Tuning an antibody Fv against a putative gamma-glutamylcyclotransferase

A tryptophan set among acidic residues on a loop is the landmark of this site, which continues across the neighbouring strands. The target is a putative gamma-glutamylcyclotransferase from the FCB group of bacteria, possibly just one domain of it. All structures and effects here are computed predictions of the interface, not measurements.

Target: MNFFAYGSLIFEEVMYAVTGRRFEHCEAILVGYSRYQVRNASYPGLIQQINGRIEGVLYKDLDTLSWRQLDRFEGEYYARTAVHVMIDWEETTEAETYVFRETHRSLLSDEPWDSERFRMEHLDAFLGRYPGFERIDSDSTQ

Starting Fv: VH: EVQLQQSGAELVKPGASVKLSCTASGFTFTSNFFHWVKQRPEQGLEWIGRIDPYDGDIKYDPKFQGKATITADTSSNSAYLQLSSLTSEDTAVYYCSRYSIFKGLDYWGQGTLVTVSA VL: DIQMTQSPSSLSASLGGKVTITCKASQDIENWLAWYQHKPGKGPRLLIHYASNLQPGIPSRFSGSGSGRDYSFSISNLEPEDIATYYCLQASGGLTFGGGTKLEIK

Here is the predicted structure of the unmutated complex.
Amino acid sequence: MNFFAYGSLIFEEVMYAVTGRRFEHCEAILVGYSRYQVRNASYPGLIQQINGRIEGVLYKDLDTLSWRQLDRFEGEYYARTAVHVMIDWEETTEAETYVFRETHRSLLSDEPWDSERFRMEHLDAFLGRYPGFERIDSDSTQ
Amino acid sequence: EVQLQQSGAELVKPGASVKLSCTASGFTFTSNFFHWVKQRPEQGLEWIGRIDPYDGDIKYDPKFQGKATITADTSSNSAYLQLSSLTSEDTAVYYCSRYSIFKGLDYWGQGTLVTVSA
Amino acid sequence: DIQMTQSPSSLSASLGGKVTITCKASQDIENWLAWYQHKPGKGPRLLIHYASNLQPGIPSRFSGSGSGRDYSFSISNLEPEDIATYYCLQASGGLTFGGGTKLEIK
């Protein structure tokens, strides 16, 4: 099953730190959703929003272990959800992504999340908390 | 940096075939679709088709079905355009370009001139 | 198939002036429109994507606007380096270029 990344996992370094693997990937667009910064954090949460449009990365053909690592990394605030993403002007493909749970919606700010700001200001510090996939195997909810 | 390097100019006779290459660097070759675009002398840009190098999926503009064959080779990070049964109408500059679903055709090769002359 | 009508086909303007080029689509393309600069001997250069988003490194005197079927591209404070042919491209359904606008500066 393919994985649509819209937050920190857009960056291959983060994906590798979480899963210990590299995946084939491409650019993709998810419509009908928006992403907002989680309060007091550098990463976003995704919610349904009628006119929303999210630019992200589609990672292809994840194995069962990698899905377990992602589930542990995302943790209890997110639900793994089936979606369709655009990979071409006329085509969509199936993927799963992590949608922020309604029961935790108050943890989201009104500030749209920006991937380039994350890359410039937060990526190095974020990677410092995930020095390798061995850490993720023991405690993945950071 | 993203670069698309195209093969050199071709001078060919009517009825022959030619195969043009486009070699990518600065990004993962299989992560983007590759497009081919034709420009005849004193004419505008005309889309030929594209390939997804990940799975080999190809689409052509109907005008080029049977004329153009697009392929990709992941071992050489190269996309190819083969033109068959050449006529004077095939004399043009041919461009390869990388497709971004965010931005469209965001990086282009330098172009390859094909001249069909009796 | 989505048709793109680009106007004008050629244009002459003075240094420091402003020009506007338009593209009209045969149907709503939802801002899936890009603008390119093309100079002889070089590949086209992306200037603007998604109707109005300026590419990094492109001077702010280039701008794009529009929605639905009607899109505009402008260059202010024209410089000699702006001599080129300009194209729109729709990416909403297939890929269709406009016919191009040849810009000369006098």

Numbering is sequential along each chain. Binder residues carry HC or LC, for heavy or light chain, and all others are the target's.

At the start, Trp89 is surrounded by HC His35, Trp47, Arg50 and Tyr99 and by LC Leu95. HC Arg50 pairs with Asp88, and HC Lys59 with Glu90. In CDR-H3, HC Ile101 and Phe102 lie across the strands around Ile29. Each round is compared with the working design, the best so far.

Round 1 combines HC Y54F, K59T and I101P, and predicted binding worsens sharply. No reliable pose emerges, so we can only reason from the old contacts. HC Tyr54 loses the hydroxyl that bonded to Asp61, and threonine cannot make a salt bridge to Glu90. HC Ile101 had a backbone hydrogen bond to Glu27, and proline, lacking an amide hydrogen, may be unable to keep it.

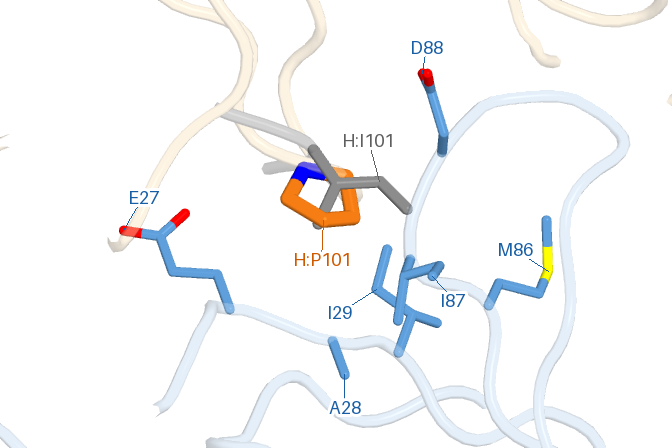
HC I101P near Glu27, Ile29, Met86 and Asp88, with the old side chain gray, the new one orange and target residues blue. These views use one predicted model apiece and draw its polar contacts as dashes; the discussion ignores those that don't recur across predictions.

With HC Y99F, HC F102H and LC W32L in round 2, the complex is predicted to form far less readily. Again the model cannot place the binder with confidence. HC Phe102 covered Glu27, Ile29, Glu55 and Gly56, while LC Trp32 lay against Ile29 and Met86. A more polar ring and a smaller side chain plausibly weaken that cover from both sides.

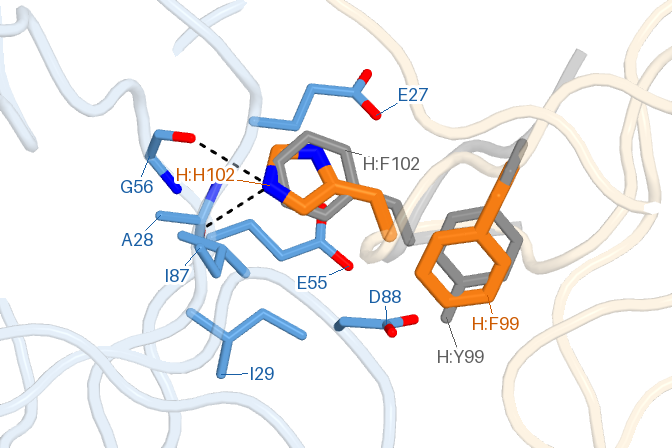
HC F102H and Y99F near Glu27, Ile29, Glu55 and Asp88.

Round 3 brings HC F102Y with LC A91F and G93K, and the result is much weaker modelled binding. The pose is uncertain. Both LC positions only grazed the Trp89 loop, and both gain bulk. HC Phe102 sat against Gly56, where an extra hydroxyl may not fit, though any of the substitutions could be responsible.

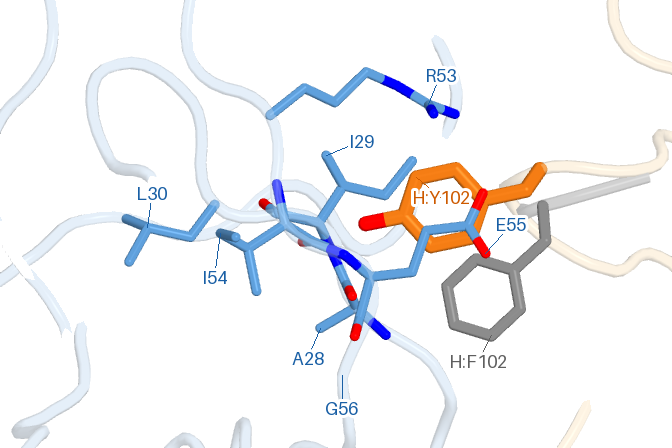
HC F102Y, laid onto the earlier design's pose, near Ile29, Arg53, Glu55 and Gly56.

In round 4, HC N32Y with LC E30I and G93K leaves the Fv a stronger predicted binder. HC Asn32 hardly reached Glu27, whereas tyrosine rests against it and hydrogen bonds to it. LC Lys93 now lies along Glu90, a sensible neighbour for a positive side chain, although HC Lys59 loses its salt bridge there. LC position 30 makes no lasting contact either way. The credit cannot be divided, and the whole set enters the working design.

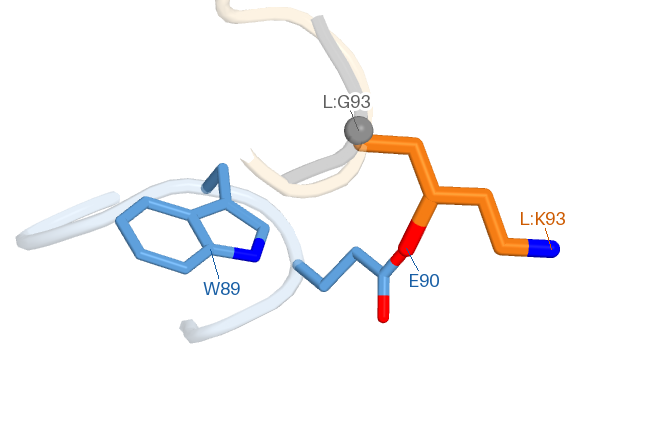
LC G93K beside Trp89 and Glu90.

Round 5 tries HC G56D and F102R with the reversion LC K93G, and computed binding falls steeply. HC Arg102 gains a salt bridge to Glu27 but gives up Ile29 and Gly56. Glu27 meanwhile loses its hydrogen bonds to HC Tyr32 and the HC Ile101 backbone, so the new ion pair seems to displace a better arrangement. LC Gly93 no longer covers Glu90, and HC Asp56 finds no partner.

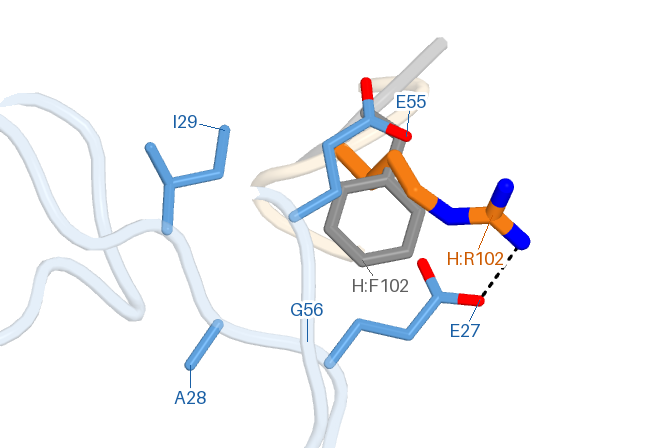
HC F102R near Glu27, Ile29, Glu55 and Gly56.

After HC Y99F and LC G94S in round 6, the complex is expected to form about as readily as before. HC Tyr99, which in the working design leans on Asp88, becomes a phenylalanine that only brushes Asp88 and Trp89. LC Ser94 meets Trp89 more fully than glycine did. A small loss may be offsetting a small gain, and neither substitution is kept.

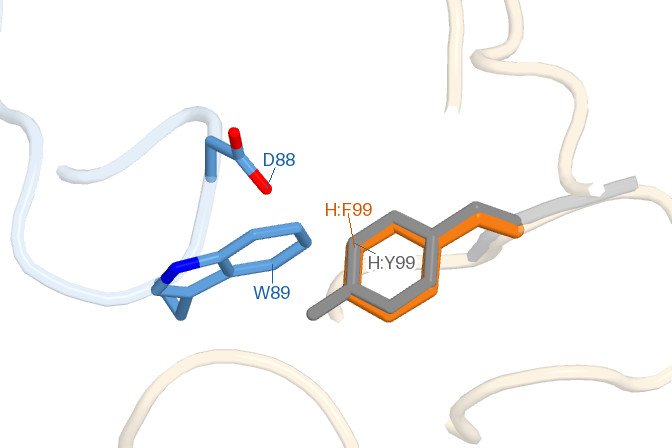
HC Y99F beside Asp88 and Trp89.

Round 7 pairs HC F34Y with LC W32Y and A91W, producing tighter predicted binding. The direct contacts do not explain it: LC Tyr32 keeps Ile29 but loses Met86, LC Trp91 only skims Trp89, and HC Tyr34 has no stable contact. Elsewhere, HC Ser31 gains a hydrogen bond to His25, and HC Lys59 and Tyr99 form polar links to Asp88, while HC Arg50 leaves Trp89 and HC Ile101 leaves Ala28. The loops may have settled differently. All these substitutions are carried forward.

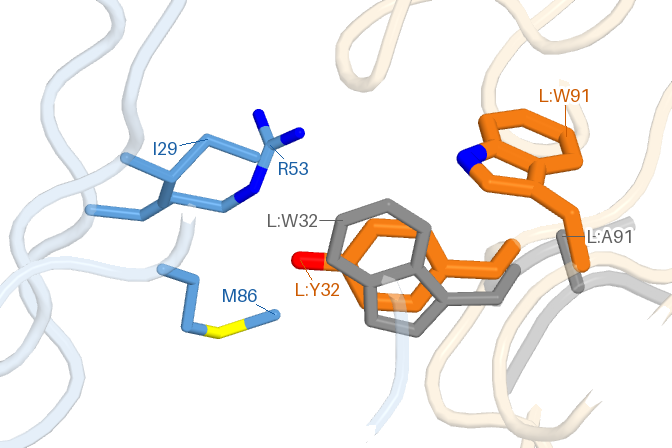
LC W32Y and A91W near Ile29, Arg53 and Met86.

In round 8, HC Y99R with LC Y32S and Y50N makes a far weaker binder in the model. HC Arg99 looks well placed, keeping Trp89 while pairing with Asp88 and bonding to the Ile87 backbone. But LC Ser32 cannot reach Ile29, LC Asn50 loses the tyrosine's packing and hydrogen bond with Arg53, and HC Tyr32 stops packing against Glu27. The lost aromatic surface probably outweighs the new polar contacts.

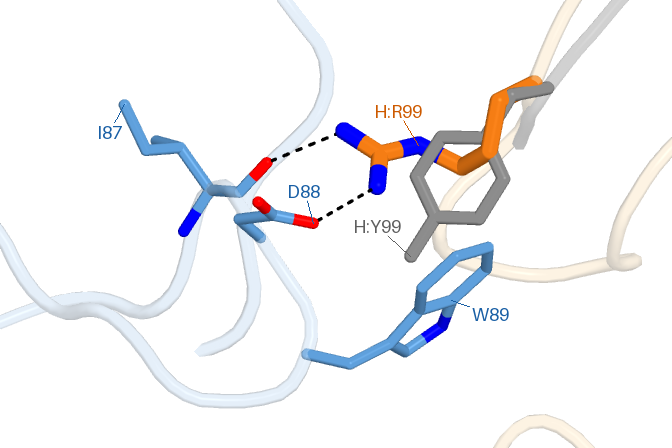
HC Y99R near Ile87, Asp88 and Trp89.

Round 9 introduces HC H35F with LC Y32E and Y50W, and predicted affinity drops heavily. LC Glu32 abandons the nonpolar Ile29 and scarcely reaches Arg53. LC Trp50 still lies against Arg53 but without the hydrogen bond. HC Phe35 keeps contact with Trp89, yet HC Trp47 loses it, suggesting a disturbed pocket. The salt bridge that LC Lys93 makes to Glu90 in the working design also goes.

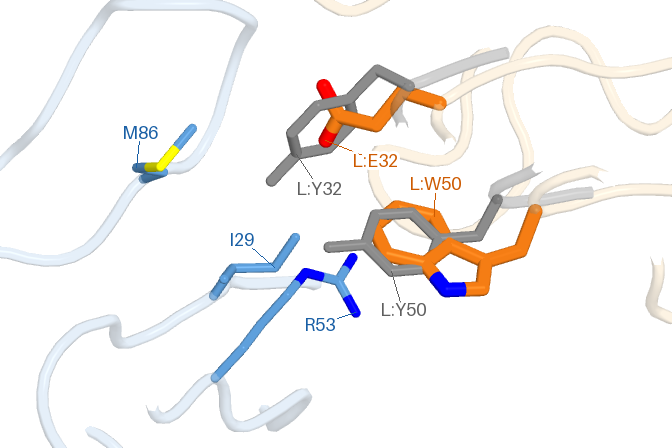
LC Y32E and Y50W near Ile29, Arg53 and Met86.

With HC K59H and I101H in round 10, the modelled complex forms much less readily. There is no trustworthy pose to inspect. A mostly neutral histidine is a poor stand-in for HC Lys59, which bridged Asp88 and Glu91. HC Ile101 fitted among Glu27, Ile29, Met86, Ile87 and Asp88, a space that may not suit a flat, polar ring.

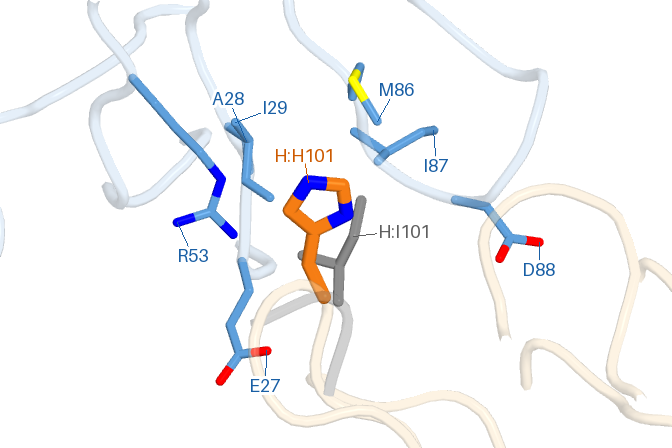
HC I101H, laid onto the earlier design's pose, near Glu27, Ile29, Met86 and Asp88.

Round 11 combines HC P53V, I101L and F102Y, giving much weaker predicted binding. The Fv again has no dependable placement. Leucine and tyrosine look conservative, but one moves a branch point and the other adds a hydroxyl where the loop meets the strands around Ile29. HC Pro53 had no lasting target contact but may shape CDR-H2, so the cause stays open.

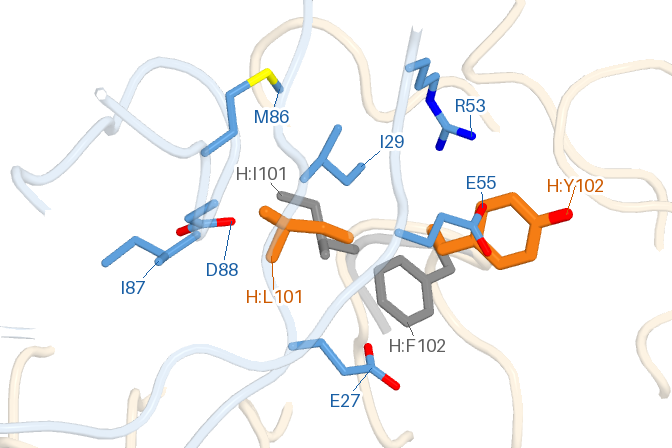
HC I101L and F102Y, laid onto the earlier design's pose, near Glu27, Ile29, Glu55 and Met86.

In round 12, HC D57S and Y99F with LC Y32W leave a roughly equal binder by prediction. HC Ser57 removes a negative charge close to Glu91, and LC Trp32 reaches Met86 and Trp89 as well as Ile29. Against that, HC Phe99 cannot hydrogen bond to Asp88, and LC Lys93 loses its salt bridge to Glu90. These effects may cancel, and the working design stands.

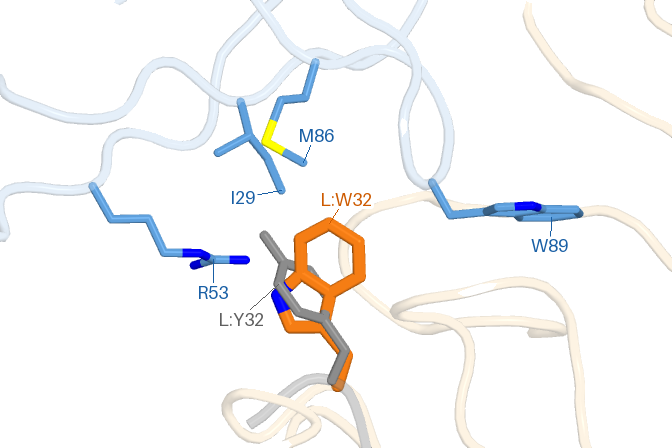
LC Y32W near Ile29, Arg53, Met86 and Trp89.

Round 13 pairs HC D52N with Y99F, and computed binding improves. HC Phe99 stays against Trp89 while giving up the Asp88 hydrogen bond, and LC Tyr32 gains contact with Met86. HC position 52 has no steady partner before or after, but removing its charge could ease repulsion from this acidic surface. That is only an inference, since neither substitution is tested alone. Both join the working design.

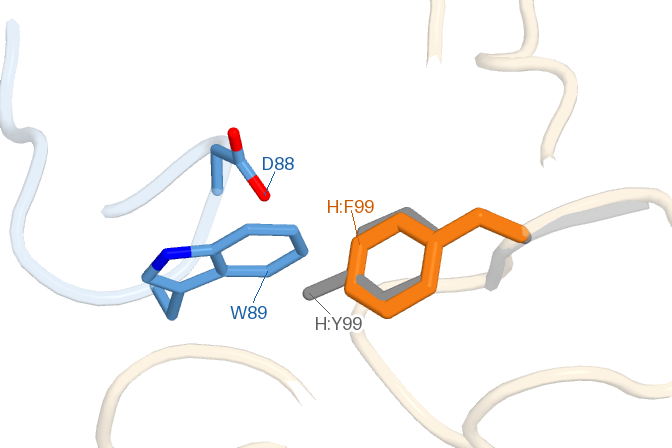
HC Y99F next to Asp88 and Trp89.

With HC Y54W, I101N and F102N in round 14, the complex is predicted to form far less readily. No convincing pose is found. Small polar amides replace the hydrophobic pair that covered Ile29 and its neighbours, which seems the likeliest cause. A bulkier ring at HC position 54, where tyrosine lay on Glu24 and Lys60, could also contribute.

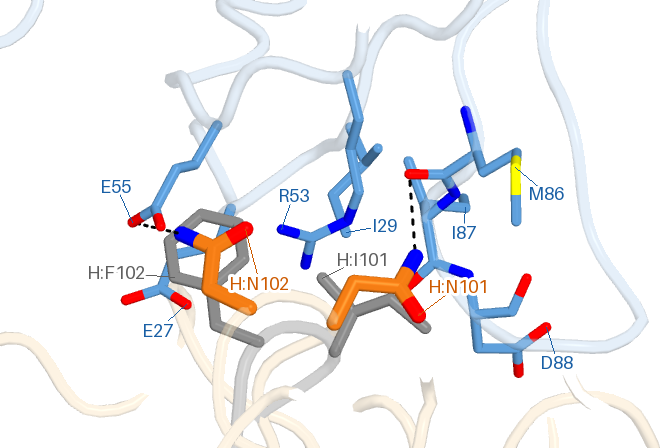
HC I101N and F102N near Glu27, Ile29, Glu55 and Met86.

The best design overall comes from round 13, with a confidently modelled interface and far better predicted binding than the start. It carries HC N32Y, F34Y, D52N and Y99F, and LC E30I, W32Y, A91W and G93K.

Final Fv: VH: EVQLQQSGAELVKPGASVKLSCTASGFTFTSYFYHWVKQRPEQGLEWIGRINPYDGDIKYDPKFQGKATITADTSSNSAYLQLSSLTSEDTAVYYCSRFSIFKGLDYWGQGTLVTVSA VL: DIQMTQSPSSLSASLGGKVTITCKASQDIINYLAWYQHKPGKGPRLLIHYASNLQPGIPSRFSGSGSGRDYSFSISNLEPEDIATYYCLQWSKGLTFGGGTKLEIK

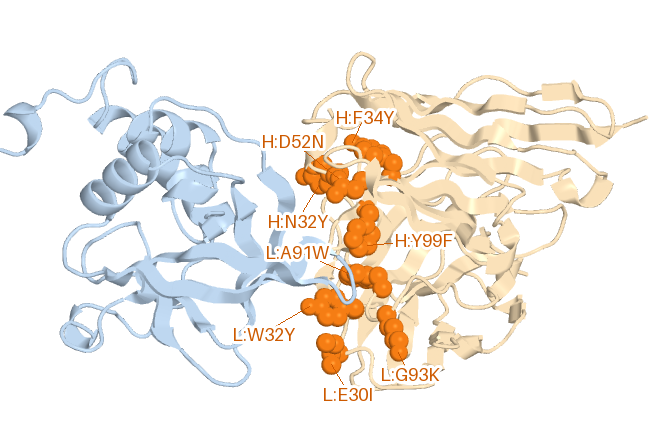
The whole final complex, with the target pale blue, the binder pale orange and side chains that differ from the start as orange spheres.

The predictions favor keeping HC Ile101 and Phe102 over the strands around Ile29. Every variant that alters either fares far worse, though always with other substitutions present. Alongside them, the preferred designs have tyrosine or tryptophan at LC position 32 for Ile29 and Met86, and LC Tyr50 for Arg53. Trp89 is held by HC His35, Trp47 and LC Leu95, with either phenylalanine or tyrosine at HC position 99.

Around this core, the models favor hydrogen bonds and positive charge facing the acids: HC Thr30 at Glu24, HC Tyr32 and Ser100 at Glu27, HC Arg50 at Asp88, HC Lys59 at Asp88 and Glu91, and LC Lys93 at Glu90. They argue against proline or polar residues at the tip of CDR-H3, against small or acidic replacements for the LC aromatics, and against buying a salt bridge at the cost of hydrophobic cover.